A minibinder against the UPF0235 protein Mvol_0252

The binder covered a largely helical surface of Mvol_0252, a UPF0235 protein from Methanococcus voltae. The site combined leucine and isoleucine side chains on the target's C-terminal helix with polar residues at the end of another helix and in nearby loops.

Target sequence: MSKSAELTKLLDEVVKEASNGVYVNIDVSTNAKKNEIGKINEWRKRLEIRIKQQPVEGKANKAILKFIKSELNLKTDVEIATGSTNSQKTLFFKDLDKNTILKKLNLLNSID

Starting binder, 86 residues: SAIARQLALLPRTDRSTERLFRVAGELGGSKEVLIDVAKILFRYYRRLLRRHPNANPESIRIIKRQMPILKAILKANGVDVDDDDD

The two are predicted to dock like this:
């Protein structure tokens, strides 16, 4: 089984489609060395995100949203649906489908 | 399409770049996918040049030739890579 197929299967529990977009469950680590989309914690069903910023006054939240939009080449802004003050957050991607999000994550994971 | 033709001319330089293009093909190779590939590849090469300037000289030469091509593709498709923090 290819690495991309395994990643897609694992992400199916993390990425949930809705009528007007896609929800993605994440777990945020602040004060990181670099901004990074990490691996899935399979037990928590959350995609790990690392952000350089400190967890101060929504600076980390703003950095997460800017980073994710840029990293995935998105046309629309990303929103925090739940967990604004919590490391365990849910992001909302308006007007995107689940397959598109999974394809983008698969491409990112293909490179070392 | 123009982006597919431009990317097809770029030599693969290592196993990671081979895998990226293989996955892109498995996903159908649409314009959106190929723009994503160009950005991922540009950022990968920029990181390699910064972190491994003394790597294989032939690979470094090939990478340096590709980067302005990749940047031009991205600019033509509205993608900005100047504000990345690698």
């Amino acid at each position: 089984m290819s690495k991309s197929a395994e990643l897609t299967k694992l992400l199916d529990e993390v990425v949930k489609e809705a009528s007007n977009g896609v929800y993605v469950n994440i777990d945020v680590s602040t004060n990181a060395k670099k901004n990074e989309i990490g691996k899935i914690n399979e037990w928590r069903k959350r995609l790990e995100i690392r952000i350089k910023q400190q967890p101060v006054e929504g600076k980390a939240n703003k950095a997460i949203l800017k980073f994710i939009k840029s990293e995935l080449n998105l046309k629309t802004d990303v929103e925090i649906a739940t967990g604004s003050t919590n490391s365990q957050k849910t992001l909302f991607f308006k007007d995107l489908d689940k397959n598109t999000i999974l394809k983008k994550l698969n491409l990112l994971n293909s490179i070392d | 399409s123009a982006i597919a033709r431009q990317l097809a001319l770029l030599p693969r330089t290592d196993r990671s770049t081979e895998r990226l293009f293989r996955v892109a093909g498995e996903l159908g190779g649409s314009k959106e996918v190929l723009i994503d590939v160009a950005k991922i590849l540009f950022r990968y090469y920029r990181r390699l040049l910064r972190r491994h300037p003394n790597a294989n000289p032939e690979s470094i030469r090939i990478i340096k030739r590709q980067m302005p091509i990749l940047k031009a593709i991205l600019k033509a498709n509205g993608v900005d890579v100047d504000d990345d923090d690698d």

Binder helices 2 and 3 initially lay against target L107, L108 and I111, with polar contacts to S70, E71, N73, K104, S110 and D112. All structures and outcomes here came from computation, and no affinity was measured. Each round made substitutions in the incumbent, the best design up to that point, and they were carried forward only if the variant displaced it.

Round 1. V33S and I40W, both in binder helix 3, produced a large predicted loss. V33 had rested against target L107, and I40 against L107, L108 and I111. The variant could not be placed reliably on the target. Serine offers less nonpolar surface and tryptophan needs much more room, so either could have disrupted the fit.

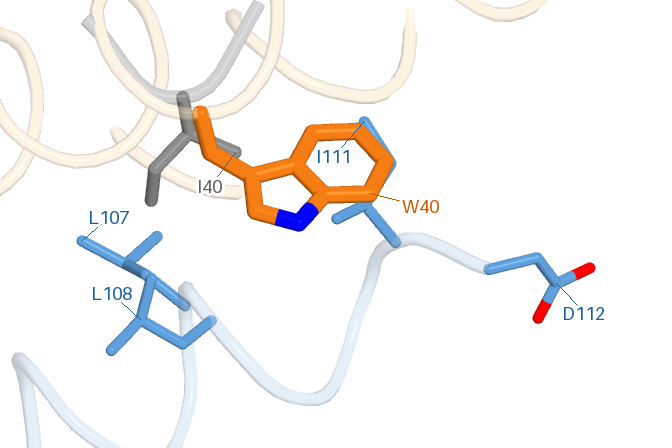
I40W overlaid on the incumbent's pose near target L107, L108 and I111, with the old side chain gray, the new one orange and target residues blue. Only one of the repeated predictions is pictured each time, with dashes for its possible hydrogen bonds; the text goes by what most predictions agree on, which may be fewer bonds.

Round 2. With Y44H in helix 3 and N56D in a loop, the binder scored below the incumbent. H44 still touched target I111, as tyrosine had, while position 56 made no lasting contact in either form. Binder V23 lost its contact with target S110. The smaller, more polar histidine may have covered I111 less well, although its effect was not isolated.

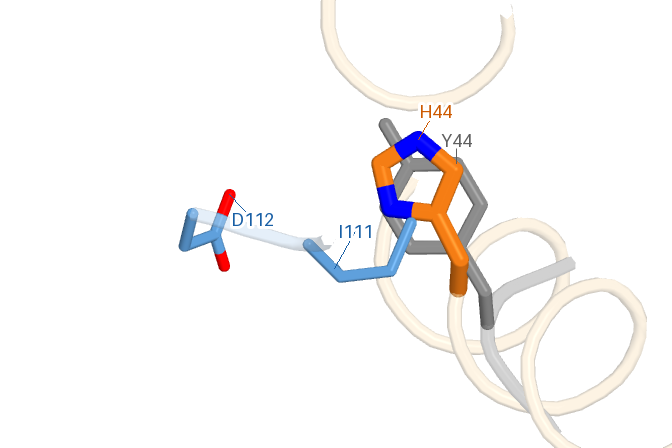
Y44H beside target I111 and D112.

Round 3. R19Y in helix 2 and R51N in helix 3 sent computed binding sharply down. R19 had lain against target S110, hydrogen-bonded to its backbone and formed a salt bridge with D112, whereas R51 had sat near the similarly charged target K34. No dependable binding mode emerged. Tyrosine cannot form that salt bridge, and any relief of repulsion at position 51 was evidently insufficient.

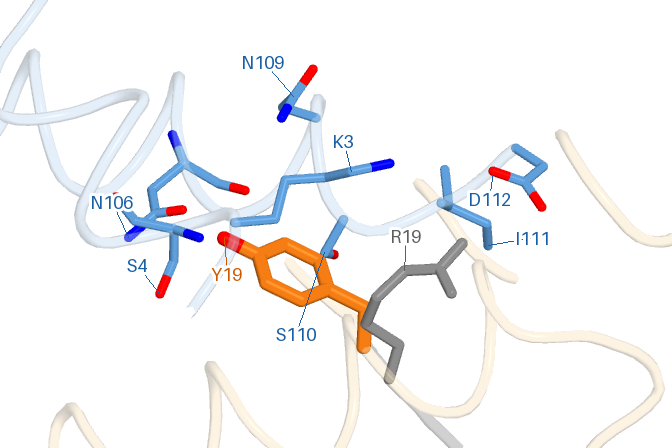
R19Y superposed on the incumbent's pose, near target S110, I111 and D112.

Round 4. S16A in helix 2, with D36M and K39V in helix 3, gave a predicted gain and became the incumbent. A16 kept serine's contact with target I111 but lost its hydrogen bonds to D112. M36 exchanged a hydrogen bond to target N73 and a salt bridge with K104 for packing against L72, K104, L107 and L108. V39 only grazed N73 and lacked lysine's hydrogen bond to the S70 backbone. That backbone now bonded to binder R43, and binder V37 reached L107. Added nonpolar contact may have outweighed the polar losses.

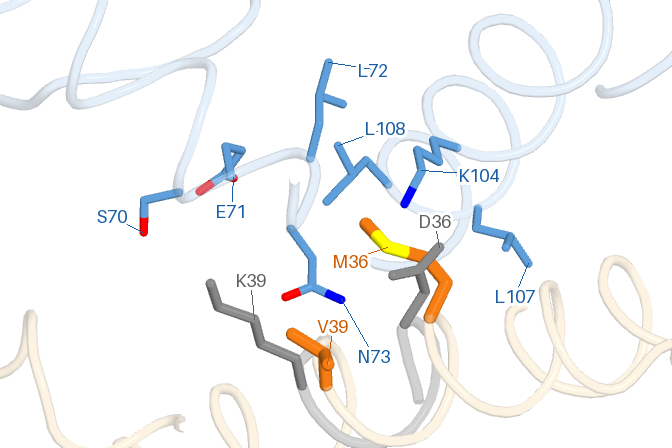
D36M and K39V among target S70, L72, N73, K104, L107 and L108.

Round 5. R19K in helix 2 and I35V in helix 3 underperformed in silico. K19 still lay against target S110, but lost arginine's backbone hydrogen bond and sat near the positive target K3. Position 35 only brushed target N73 before and after. The contacts suggested that charge alone could not replace arginine's longer reach and broader hydrogen-bonding group.

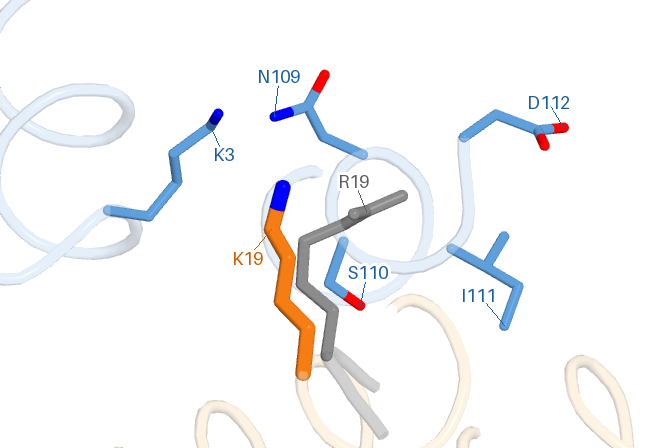
R19K with target K3, S110 and D112.

Round 6. The combination of R19Y in helix 2 with V33A and I40V in helix 3 scored far below the incumbent, and its docking was uncertain. It removed the arginine bonded to target S110 and shortened side chains that had covered L107 and, for I40, also L108 and I111. Any of these changes could have loosened the interface.

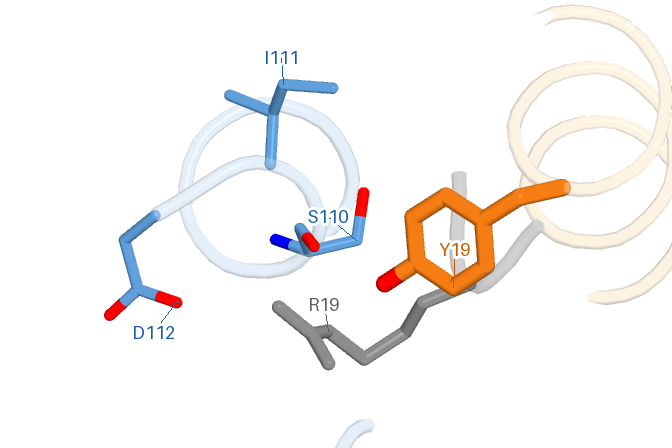
R19Y overlaid on the incumbent's pose beside target S110, I111 and D112.

Round 7. I40Y and Y44W, a turn apart in helix 3, were predicted to be strongly deleterious. Both original residues had met target I111, with I40 also contacting L107 and L108. The model found no convincing arrangement for the variant, possibly because enlarging both side chains crowded the patch.

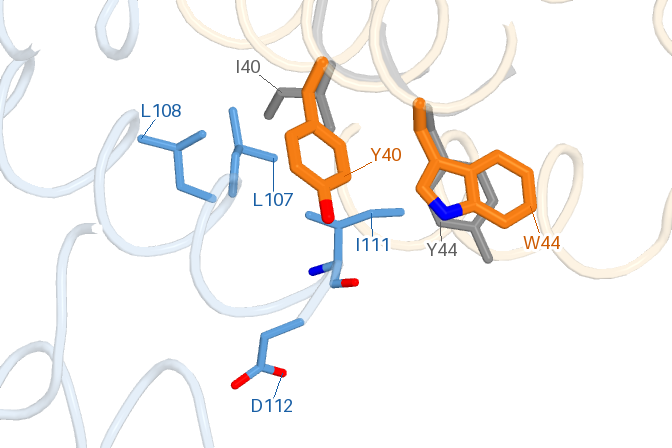
I40Y and Y44W superposed on the incumbent's pose, facing target L107, L108 and I111.

Round 8. For A24Y in helix 2, with E32L and I40M in helix 3, computed binding fell steeply. A24 and E32 had made only marginal contact with target L107 and T100, respectively, while I40 had occupied the nonpolar patch. No trustworthy complex was obtained. Tyrosine may have lacked room, or flexible methionine may have fitted less well than branched isoleucine.

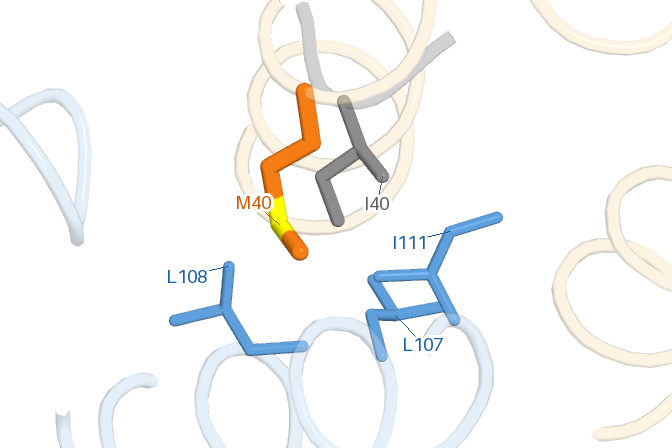
I40M overlaid on the incumbent's pose near target L107, L108 and I111.

Round 9. A16E and L27A, both in helix 2, led to a large predicted loss. A16 had touched target I111, and L27 had lain against K103 and L107. The variant's position on the target was unresolved. Placing a charge beside I111 and removing most of a leucine were both plausible causes.

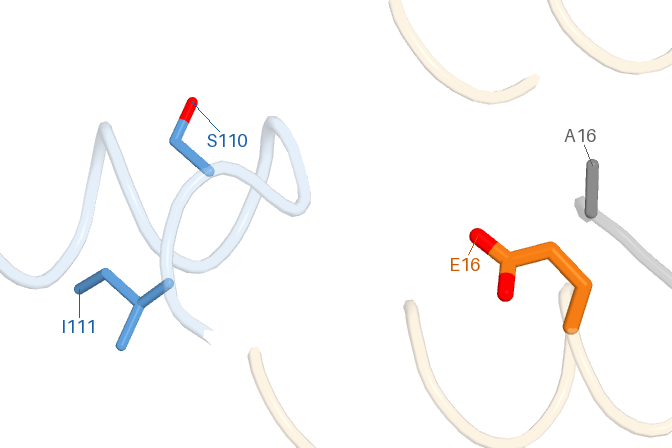
A16E beside target S110 and I111.

Round 10. The helix 3 substitutions M36Y, V37F and I40R markedly underperformed in silico, leaving no reliable model of the complex. All the replaced residues had contacted target L107, and M36 and I40 had also reached L108. Aromatic rings and a charged arginine probably demanded more space and polarity than this leucine-rich surface allowed.

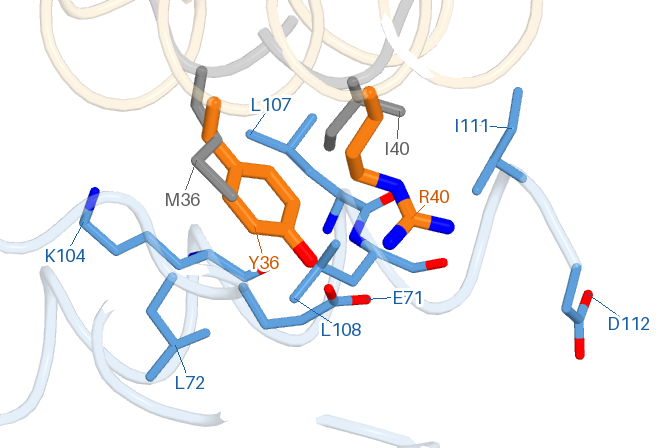
M36Y and I40R superposed on the incumbent's pose, near target L72, K104, L107, L108 and I111.

Round 11. With E32I and V39K in helix 3, the binder scored well below the incumbent and had no credible docked position. E32 had only skimmed target T100, and V39 target N73. These faint contacts did not explain the size of the loss, especially as the starting design had accommodated K39. Removing an acid and adding a base near target K103 and K104 may have been unfavorable.

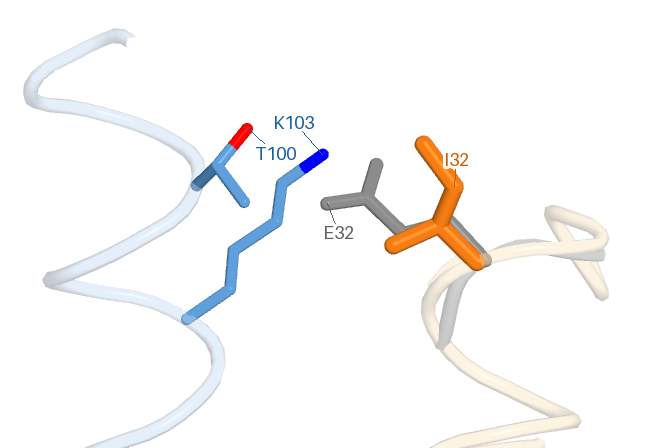
E32I overlaid on the incumbent's pose beside target T100 and K103.

Round 12. E26D in helix 2 and Y44L in helix 3 drove computed binding far down. E26 had hydrogen-bonded to target S4, and Y44 had covered I111. The variant did not dock convincingly. The shorter aspartate may have failed to reach S4, and leucine lacked the broad face of the tyrosine ring.

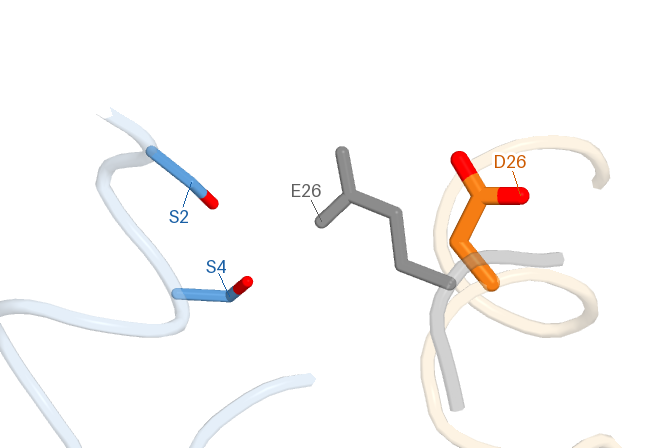
E26D superposed on the incumbent's pose near target S2 and S4.

Round 13. A16G and L20A in helix 2, together with the loop substitution D84E, were predicted to be highly deleterious. A16 had contacted target I111, L20 both L107 and I111, and D84 had just grazed S70. No well-defined complex resulted. The helix 2 changes seemed the likelier cause, since they removed nonpolar surface and glycine tends to destabilize helices.

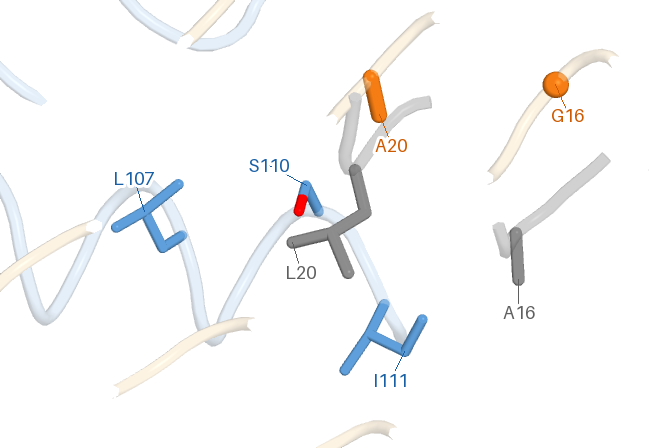
L20A and A16G overlaid on the incumbent's pose, with target L107, S110 and I111.

Round 14. L27M in helix 2 and R43K in helix 3 brought a large predicted loss. L27 had rested on target K103 and L107, and R43 had hydrogen-bonded to the backbone and side chain of S70. Although both substitutions were conservative, the binding mode became uncertain, suggesting that exact side-chain shape mattered at one or both sites.

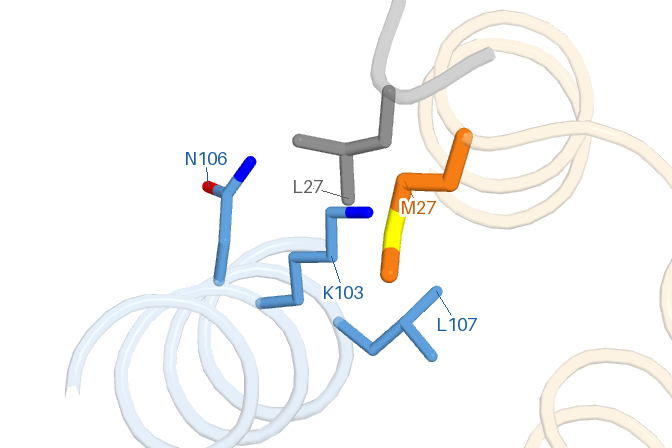
L27M near target K103, N106 and L107.

Round 15. A16Q and E26R, both in helix 2, scored below the incumbent. Q16 retained contact with target I111 and added a hydrogen bond to the D112 backbone, and binder L20 gained contact with S110. R26, however, lost glutamate's hydrogen bond to target S4 and found no stable partner. That loss, or the charge reversal, may have outweighed the additions.

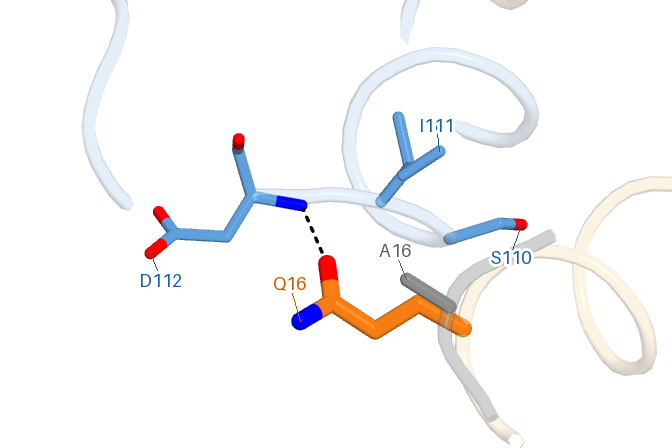
A16Q beside target S110, I111 and D112.

Round 16. V33I and M36L in helix 3 were predicted to be about neutral and were not kept. I33 added target K103 to valine's contact with L107, while L36 kept L72, K104 and L107 but lost L108. The backbone of binder L27 gained a hydrogen bond to K103, whereas binder E26 lost target S4 and binder V79 lost N73. These changes appeared to offset one another.

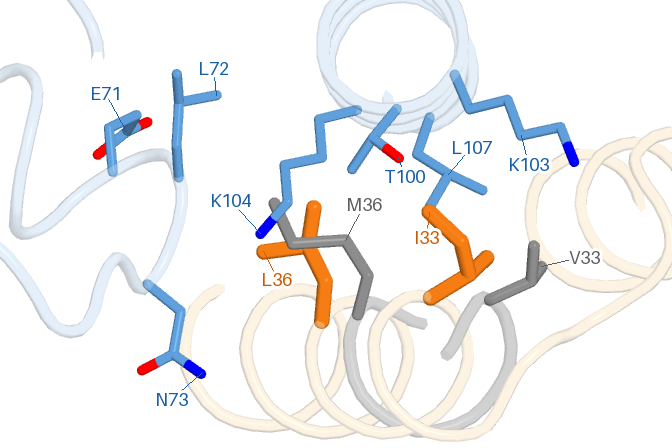
M36L and V33I among target L72, K103, K104 and L107.

Round 17. L9G in helix 1 and M67R in helix 4 outperformed the incumbent in silico and were carried forward. Neither position contacted the target consistently before or after, so the contacts did not explain the gain. An indirect effect on the binder's fold or charge was possible.

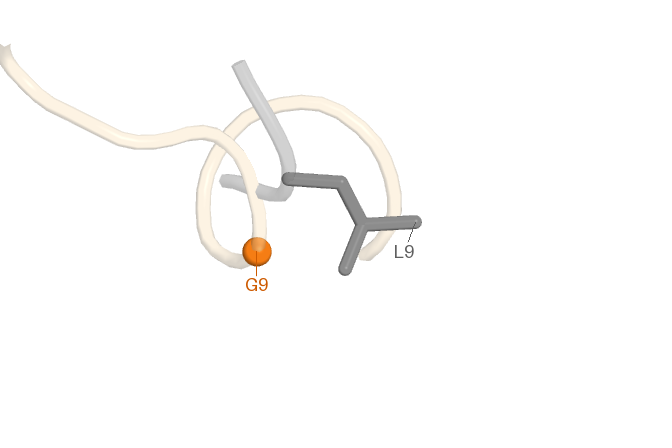
L9G, with no target residue close enough to be drawn.

Round 18. With T17S in helix 2 and V39L in helix 3, computed binding went up, and the variant became the incumbent. Position 17 remained in slight contact with target I111. V39 had by then settled against target N73, and L39 kept this contact, while binder R19 came near the similarly charged target K3. Leucine's greater reach or helical preference may have helped, but the contacts offered no clear reason.

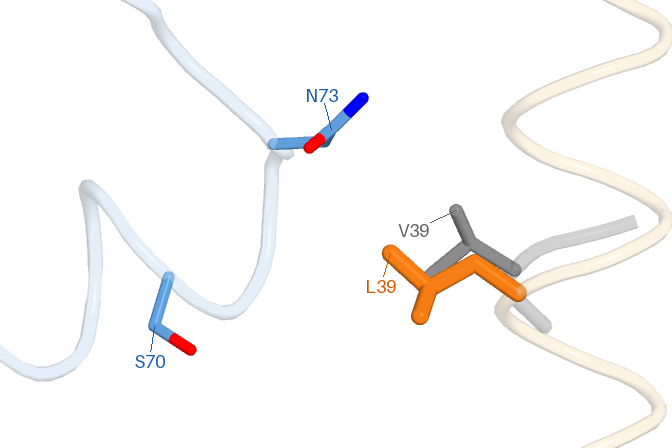
V39L near target S70 and N73.

Round 19. M36D and L39Y in helix 3 yielded a predicted gain and were retained. D36 gave up methionine's contacts with target L72, L107 and L108, but stayed against K104 and restored the salt bridge to it and the hydrogen bond to N73. Y39 kept N73 and added contact with target S70, including a backbone hydrogen bond. Binder V37 regained L107, while binder E32 lost a salt bridge to K104 and binder R43 its bond to the S70 backbone. The pair appeared to suit this polar edge, and the result cautioned against crediting methionine alone for round 4.

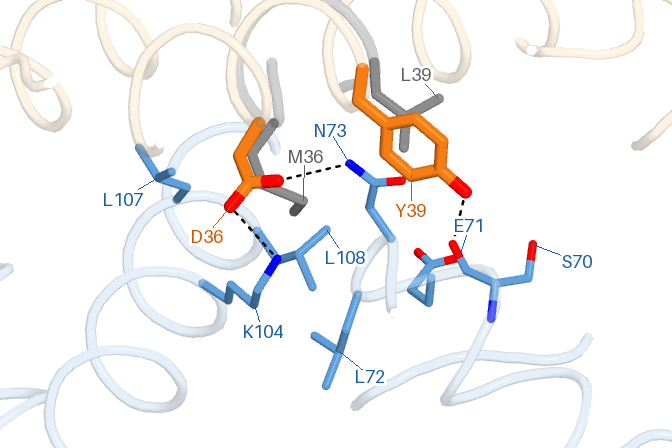
M36D and L39Y among target S70, L72, N73, K104, L107 and L108.

The round 19 variant was the best overall, scoring far above the starting design with a confidently predicted interface. Its net substitutions were L9G, S16A, T17S, K39Y and M67R.

Final binder: SAIARQLAGLPRTDRASERLFRVAGELGGSKEVLIDVAYILFRYYRRLLRRHPNANPESIRIIKRQRPILKAILKANGVDVDDDDD

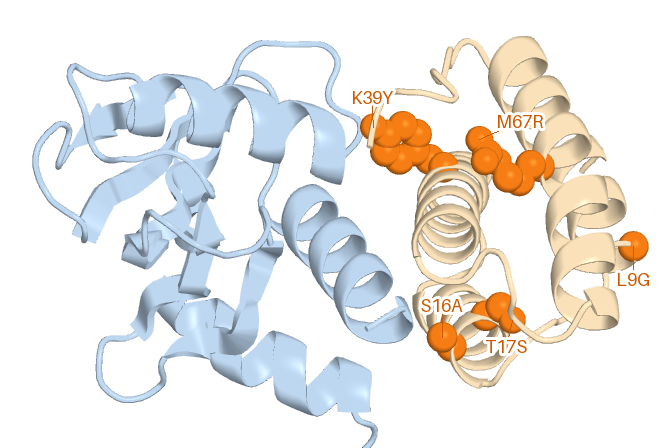
The whole final complex, with the target pale blue, the binder pale orange and side chains that differ from the start as orange spheres.

The predictions favored a closely fitted nonpolar center, with binder L20, L27, V33, V37 and I40 around target L107, and A16, L20, I40 and Y44 around I111. Medium-sized aliphatic side chains suited most of these positions, with a small residue at 16 and tyrosine at 44. Every variant that replaced I40 suffered a large predicted loss, although each also carried other substitutions.

At the rim, the predictions favored binder R19 for the backbone of target S110 and D112, E26 for S4, R43 for S70 and E71, and Y39 for S70 and N73. Position 36 admitted either methionine or leucine against the target's leucines, or aspartate engaging K104 and N73, which the best design paired with Y39. The changes to avoid were added bulk or charge in the center, truncation of its side chains, and replacement of R19 or R43, even by lysine. Because substitutions were always tested in combination, these preferences for individual positions remained inferences.